Designing a nanobody against a four-helix bundle protein

The target is a four-helix bundle protein from Chitinophagaceae, possibly one domain of a longer chain. The site is a helical surface that mixes hydrophobic, polar and charged side chains. All structures and effects described here come from computation, not experiment.

Target sequence: MFLQLNHQKLHAYTLSRLLVKECYIVVKRFPPDERFALIQQIKRASLSVCLNIAEGASRKSEQERKRFYEIARGSIVEIDAAFDLANDLGYCSETDVTNLSPLMKQTFAILSKLITMDTGSPNFRNP

Starting nanobody: DVQLQASGGGSVQAGGSLRLSCVASQNISSFYGLGWYRQVPGSQRERVALILRTVTFYAGSVEGRFTISRDNAKNSIYLQMNNLKPEDSAVYYCRASDYGDYWGQGTQVTVSS

The predicted pose of the binder on its target:
Amino acid sequence: MFLQLNHQKLHAYTLSRLLVKECYIVVKRFPPDERFALIQQIKRASLSVCLNIAEGASRKSEQERKRFYEIARGSIVEIDAAFDLANDLGYCSETDVTNLSPLMKQTFAILSKLITMDTGSPNFRNP
Amino acid sequence: DVQLQASGGGSVQAGGSLRLSCVASQNISSFYGLGWYRQVPGSQRERVALILRTVTFYAGSVEGRFTISRDNAKNSIYLQMNNLKPEDSAVYYCRASDYGDYWGQGTQVTVSS
């Protein structure tokens, strides 16, 4: 919002912000008893995706950038598993998570590209 | 609370085009998500196209043929459908979402071979 840094130009950062918003929307439909359990875990993991993309984009070292992007991608896997549990417990319907599916898939795919990208290449797609 | 009115369906031959419209009773600029879904009887409702703020998503089966758009001044969401195929035949529903979730009543699209 206040700085014009590299992460704010990344498509992955844009998608991760939408991913956080969507997770917060969906977990509002969970029982209040999950507030400090499954709801908290999903919120924490979604924030971790976004914040680790921003941190990685600010690093000078390719190895450091990839490390933060790996943490972000791992947090997406954690969200996916948490929603498996939410589904098992009957907390959300298919329509409740329909916006989440493309966000999860595309953010994961772009992060995977960022982790394996050869930074010696001038060809850069806005991931 | 929020009312969505879908229109523009009809019958068309394969290869033809249709444009679906959805008019909202309130300012659509305040909605996080705007989308089009379709359903064939006996099947689950399928997401066809989605706008989440500035980002668009398409089902693989319609990518390159369908375009979702919005006109905030007209409180309208559109689905331009080109090169229509018989498998595109369905009831199409518009959706506006944020913490609330609002659906149109649907418009029938029928594509004959």

Residues are numbered sequentially along each chain, not by an antibody scheme. On the target, the site spans Thr14 to Arg29 and Glu94 to Gln106. Every mutation is in the binder, and each design is compared with the current lead, initially the starting nanobody.

Design 1. Binder Leu52 in CDR2 packs against target Asn99 and Leu103, its neighbor Arg53 against Leu18, and Tyr99 in CDR3 against Ile25 and Lys28. How would L52F, R53F and Y99Q change engagement? Result: Predicted engagement is far weaker. No reliable binding arrangement emerges, and the mutations cannot be judged separately.

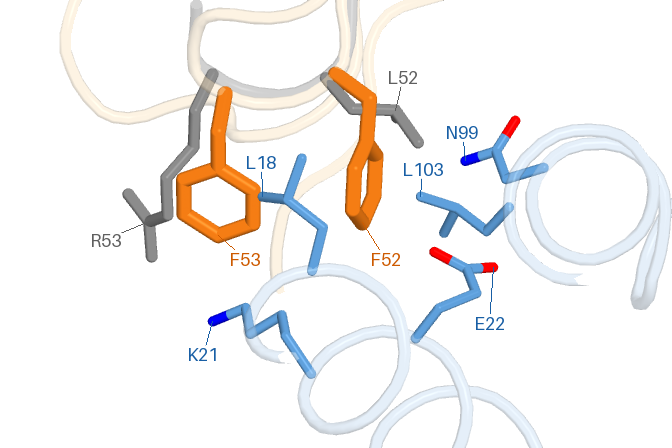
L52F and R53F overlaid on the earlier pose near target Leu18, Lys21 and Leu103, with old side chains gray, new ones orange and target residues blue. Throughout, dashed lines are the polar contacts of just the one model drawn; some don't hold up in repeat predictions, and the text doesn't count them.

Design 2. Binder Leu50 in CDR2 rests against target Asn99. Is L50I a good or bad idea for binding? Result: A good idea; predicted affinity rises, and this becomes the current lead. Ile50 keeps that contact. Binder Tyr32 gains a hydrogen bond to target Glu22 and binder Asp101 a salt bridge to Arg29, while binder Arg95 and Ser97 lose their bonds to Asn99. The differently branched side chain may subtly reseat the nanobody.

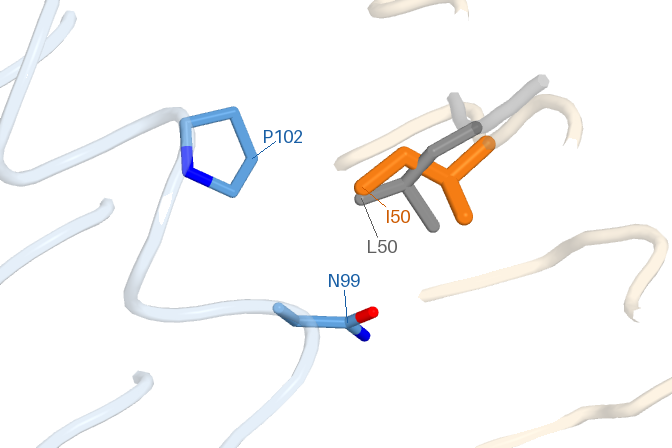
L50I beside target Asn99 and Pro102.

Design 3. Binder Gly100 in CDR3 makes no lasting target contact. Is G100W a better, worse or equivalent binder? Result: A worse binder, by prediction. Trp100 finds no steady partner either, so contacts do not explain the drop. The loop may need glycine's flexibility.

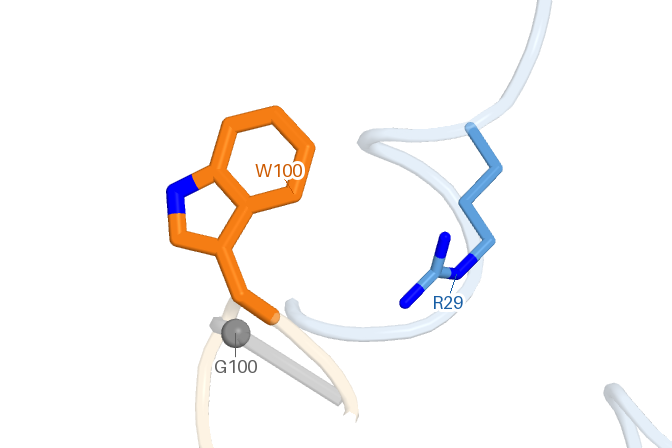
G100W with target Arg29.

Design 4. Binder Arg53 touches target Leu18 and lies near the similarly charged Lys21. How would R53I change engagement? Result: It greatly weakens modelled engagement. Ile53 still meets Leu18 and removes the apparent repulsion. Elsewhere, binder Gln44 leaves target Glu94 while other contacts form, none of which readily explains so large a loss.

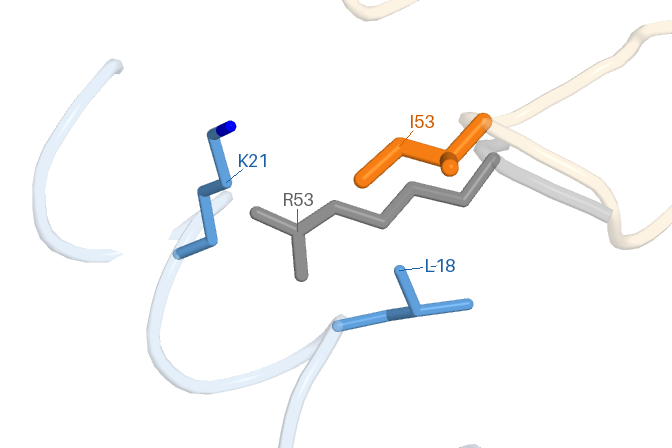
R53I beside target Leu18 and Lys21.

Design 5. Binder Tyr32 in CDR1 packs against target Leu18, Lys21 and Ile25, and hydrogen-bonds to Glu22 and the Leu18 backbone. Binder Ile50 touches Asn99, and binder Asp98 in CDR3 pairs with Lys21. Are Y32F, I50T and D98E a good or bad idea? Result: A bad idea; predicted binding drops sharply. Glu98 retains the salt bridge, Thr50 only grazes Asn99, and Phe32 packs without hydrogen bonding. The missing hydroxyl is a plausible but unisolated cause.

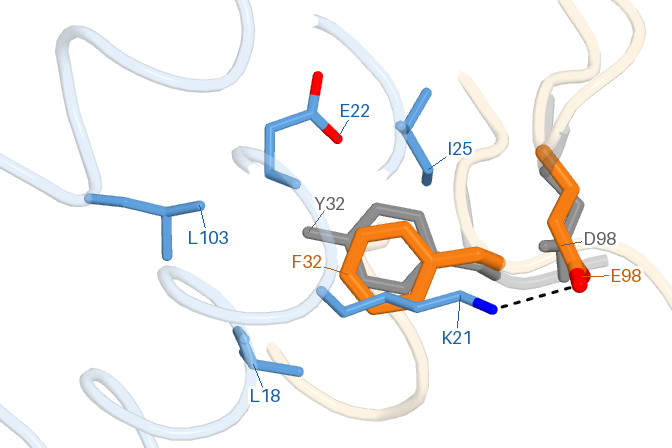
Y32F and D98E near target Leu18, Lys21, Glu22 and Ile25.

Design 6. Binder Tyr32 bonds to target Leu18 and Glu22, Ile50 touches Asn99, and Arg95 in CDR3 sits near the positive Arg29. Do Y32F, I50K and R95V make a better, worse or equivalent binder? Result: A far worse one, as computed. The complex has no dependable pose, so individual effects remain unknown.

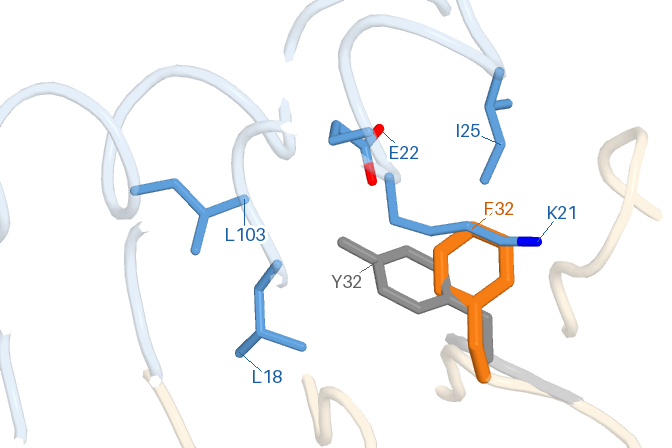
Y32F overlaid on the earlier pose near target Leu18, Lys21, Glu22 and Ile25.

Design 7. Binder Arg53 lies against target Leu18, close to Lys21. How would the charge reversal R53E change engagement? Result: Predicted engagement weakens greatly. Glu53 forms a salt bridge with Lys21, but binder Asp98 loses its own, and binder Arg47 loses its bond to the target Thr98 backbone. Competition for the lysine may contribute, yet isoleucine also fares badly here, suggesting that arginine supplies something the contacts do not reveal.

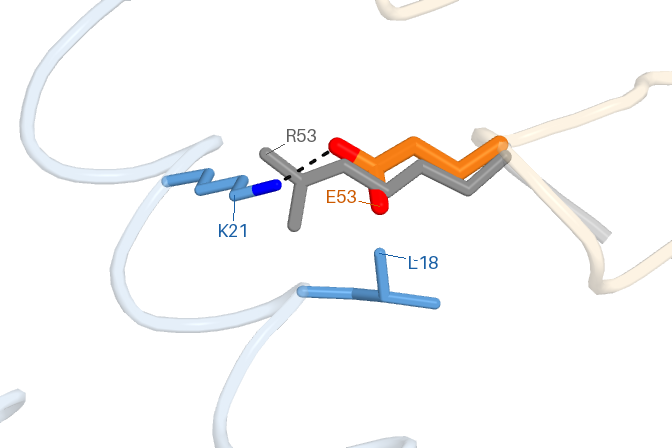
R53E beside target Leu18 and Lys21.

Design 8. Binder Ser97 in CDR3 has no steady target contact in the current lead. Is S97H a good or bad idea? Result: A good idea; predicted affinity rises, and the mutation joins L50I in the current lead. His97 hydrogen-bonds to target Glu22 and Asn99 and packs against Ile25. Its ring probably spans a gap that serine cannot, offering both polar atoms and a flat packing surface.

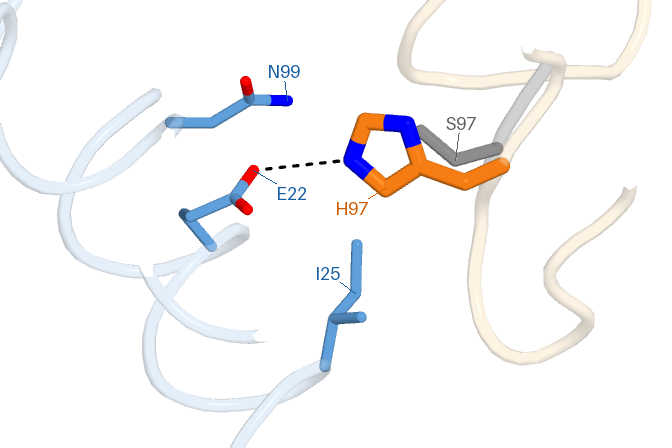
S97H among target Glu22, Ile25 and Asn99.

Design 9. Binder Ile50 contacts target Asn99, whereas Phe31 in CDR1 and Thr54 in CDR2 make no persistent contact. Do F31L, I50T and T54D make a better, worse or equivalent binder? Result: A better binder, by prediction, and all three mutations enter the current lead. Thr50 hydrogen-bonds to Asn99 as His97 releases it, while Leu31 and Asp54 have no steady partners. A hydroxyl suits an amide, but I50T also appears in the much poorer design 5, so it cannot take the credit alone.

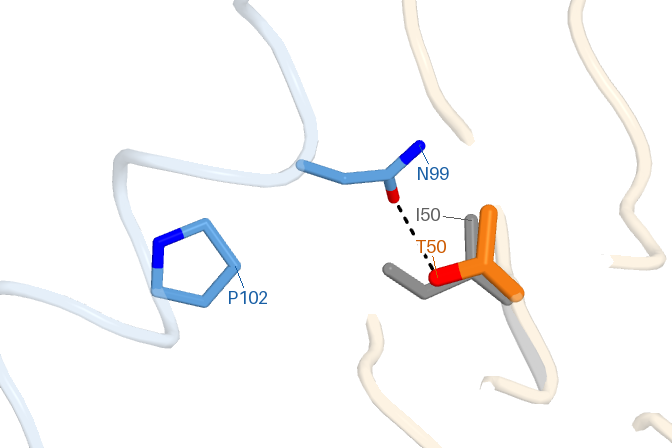
I50T beside target Asn99 and Pro102.

Design 10. Binder Arg53 touches target Leu18, now near Arg17. His97 contacts Glu22 and Ile25, and binder Tyr99 covers Ile25 and Lys28. How would R53E, H97S and Y99F change engagement? Result: Modelled engagement falls steeply, with no convincing pose. R53E and the return to serine each go against an earlier comparison, so little is learned about Y99F.

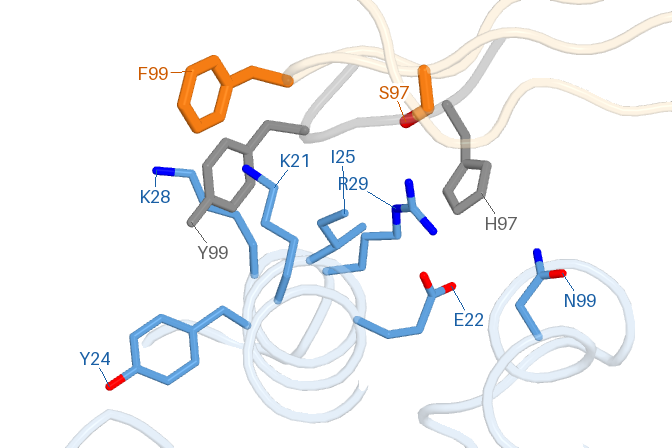
Y99F and H97S overlaid on the earlier pose near target Glu22, Ile25 and Lys28.

Design 11. Binder Tyr99 lies across target Ile25 and Lys28. Is Y99I a good or bad idea? Result: A bad idea; predicted binding drops. Ile99 just brushes Lys28 and no longer packs against Ile25, and binder Arg95 loses its bond to the target Thr95 backbone. Isoleucine probably lacks the ring's reach and breadth.

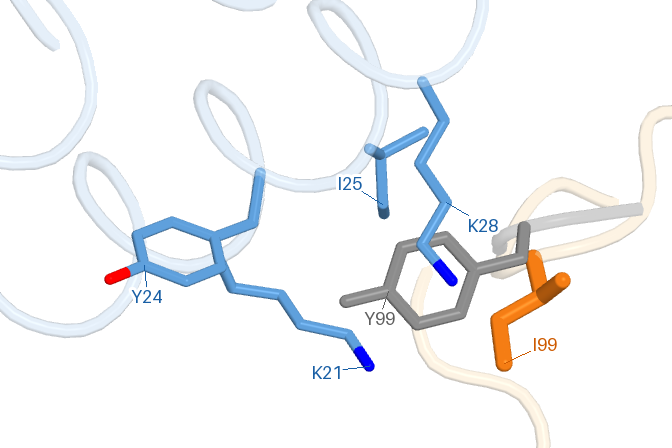
Y99I near target Tyr24, Ile25 and Lys28.

Design 12. Binder Tyr32 packs against target Lys21 and Ile25 while bonding to Glu22 and the Leu18 backbone. Is Y32M a better, worse or equivalent binder? Result: A worse binder, as computed. Met32 packs against all of these residues but makes no hydrogen bonds, which suggests that filling the space is not enough.

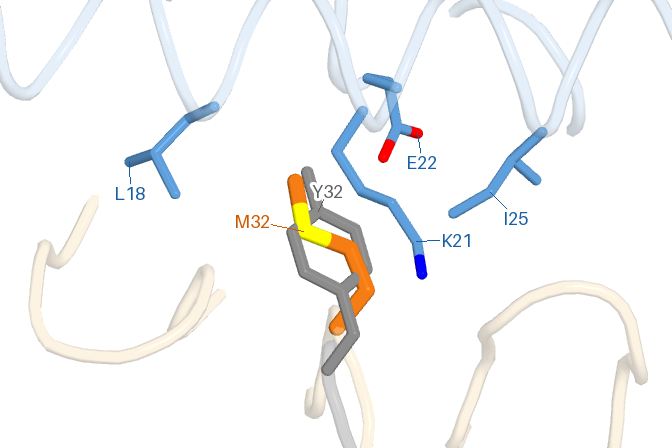
Y32M among target Leu18, Lys21, Glu22 and Ile25.

Design 13. Binder Arg53 meets target Leu18, His97 bonds to Glu22, and binder Tyr99 rests on Ile25 and Lys28. How would R53E, H97E and Y99F change engagement? Result: Predicted engagement is much weaker, and the placement is uncertain. Glu97 might repel Glu22, although R53E could account for the loss by itself.

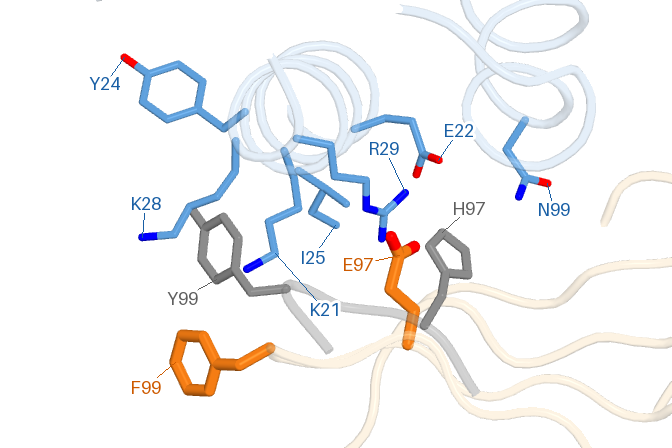
Y99F and H97E overlaid on the earlier pose near target Glu22, Ile25 and Lys28.

Design 14. Binder Tyr32 sits among target Leu18, Lys21, Glu22 and Ile25. Is Y32R a good or bad idea? Result: A bad idea; predicted binding drops drastically, leaving no trustworthy pose. Arginine could in principle pair with Glu22, but it probably fits poorly in a partly hydrophobic spot beside the positive Lys21.

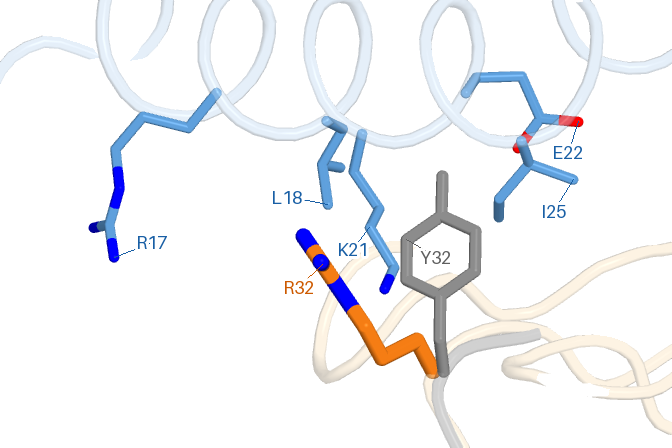
Y32R overlaid on the earlier pose near target Arg17, Leu18, Lys21 and Glu22.

Design 15. Binder Asp98 has a salt bridge to target Lys21 and a backbone hydrogen bond with Arg29. Is D98S a better, worse or equivalent binder? Result: A far worse binder, by prediction. Ser98 loses both interactions and only skims Lys21 and Ile25. The negative charge likely helps hold CDR3 against this basic stretch.

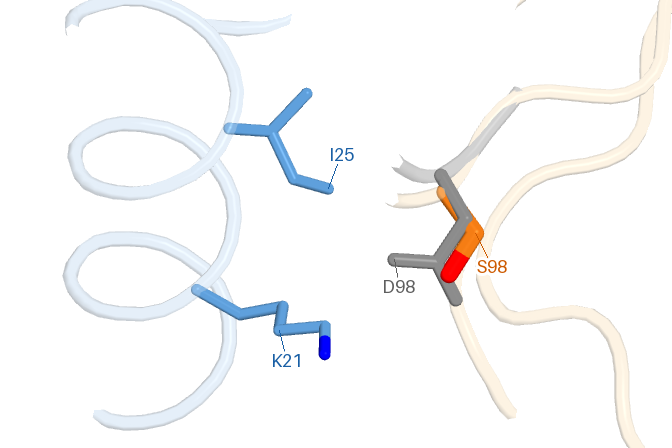
D98S beside target Lys21 and Ile25.

Design 16. Binder Phe57 in CDR2 packs against target Leu15, Pro102, Leu103 and Gln106. Tyr32 bonds to Leu18 and Glu22, and binder Tyr99 covers Ile25 and Lys28. How would Y32F, F57S and Y99R change engagement? Result: They greatly weaken computed engagement, and no clear pose remains. Lost aromatic packing, the missing hydroxyl and a positive charge beside Lys28 could each contribute.

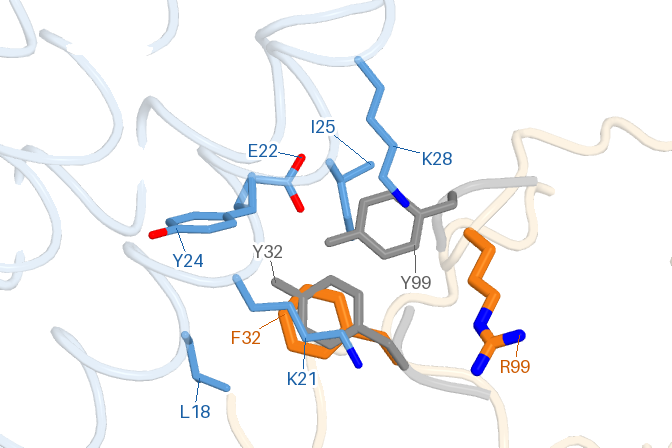
Y32F and Y99R near target Leu18, Glu22, Ile25 and Lys28.

Design 17. Binder Phe57 covers the patch around target Leu15 and Leu103, His97 bonds to Glu22, and Asp98 pairs with Lys21. Are F57L, H97R and D98I a good or bad idea? Result: A bad idea; predicted binding plunges, with no reliable pose. Removing Asp98's charge may be sufficient, as design 15 suggests, so the other mutations remain unjudged.

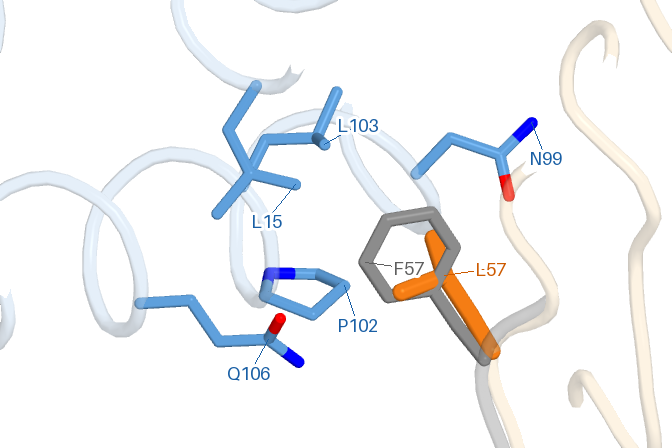
F57L among target Leu15, Pro102, Leu103 and Gln106.

Design 18. Binder Thr50 bonds to target Asn99, His97 contacts Glu22 and Ile25, and Asp101 in CDR3 lies near the negative target Asp96. Do T50R, H97M and D101F make a better, worse or equivalent binder? Result: A far worse one, as modelled, without a dependable pose. Crowding by arginine or the loss of histidine's hydrogen bond may outweigh any relief of repulsion.

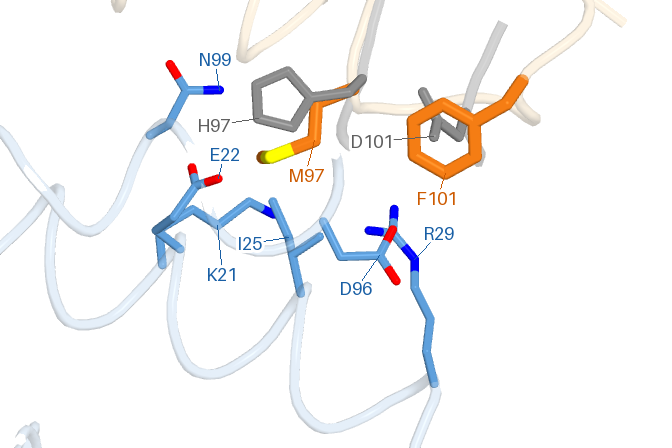
H97M and D101F overlaid on the earlier pose near target Glu22, Arg29 and Asp96.

Design 19. Binder Tyr32 and His97 bond to target Glu22 and, like binder Tyr99, pack against Ile25. How would Y32V, H97D and Y99E change engagement? Result: Predicted engagement weakens severely, and no credible pose is found. The rings around Ile25 all disappear and an acid is placed near Glu22, but these effects cannot be separated.

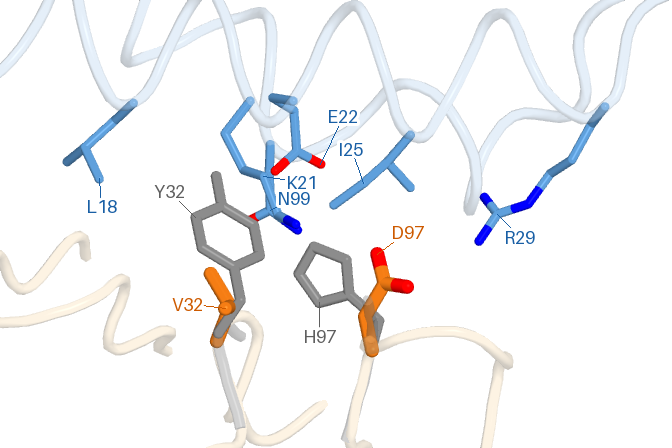
Y32V and H97D overlaid on the earlier pose near target Leu18, Glu22 and Ile25.

The best overall is design 9, which differs from the start by F31L, L50T (by way of isoleucine), T54D and S97H. It is predicted to bind far better than the starting nanobody, with a confidently modelled interface.

Final nanobody: DVQLQASGGGSVQAGGSLRLSCVASQNISSLYGLGWYRQVPGSQRERVATILRDVTFYAGSVEGRFTISRDNAKNSIYLQMNNLKPEDSAVYYCRAHDYGDYWGQGTQVTVSS

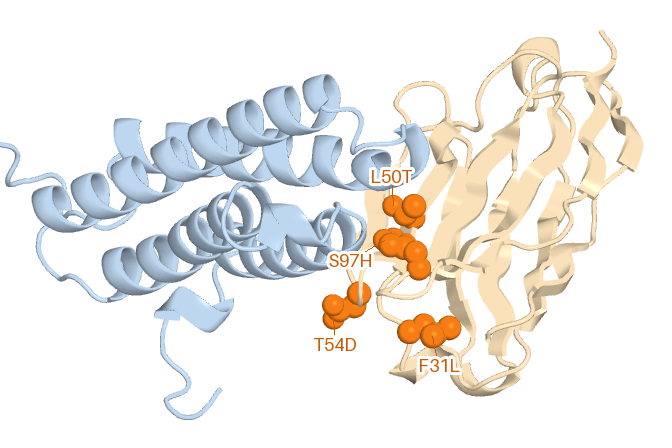
The whole final complex, with the target pale blue, the binder pale orange and side chains that differ from the start as orange spheres.

Against the target stretch from Leu18 to Arg29, the predictions favor rings combined with well-placed polar groups. Binder position 32 prefers tyrosine, which packs while bonding to Glu22 and the Leu18 backbone. Position 97 benefits from histidine reaching Glu22 and Ile25, position 98 from aspartate paired with Lys21, and position 99 from tyrosine's broad ring over Ile25 and Lys28.

Facing target Asn99, the favored designs have a compact, beta-branched residue at binder position 50. Binder Leu52, Val55 and Phe57 cover the hydrophobic surface around target Leu15, Leu18, Pro102 and Leu103, while framework Tyr37, Arg47 and Trp103 meet the stretch from target Thr95 to Pro102. None of these supporting positions is tested alone.

The predictions argue against giving up Tyr32's hydrogen bonds, neutralizing Asp98, trading Tyr99 for a smaller aliphatic residue or putting bulk at Gly100. They also favor keeping Arg53 despite its positive neighbors: removing an apparent repulsion, even when that creates a salt bridge, need not improve the modelled interface.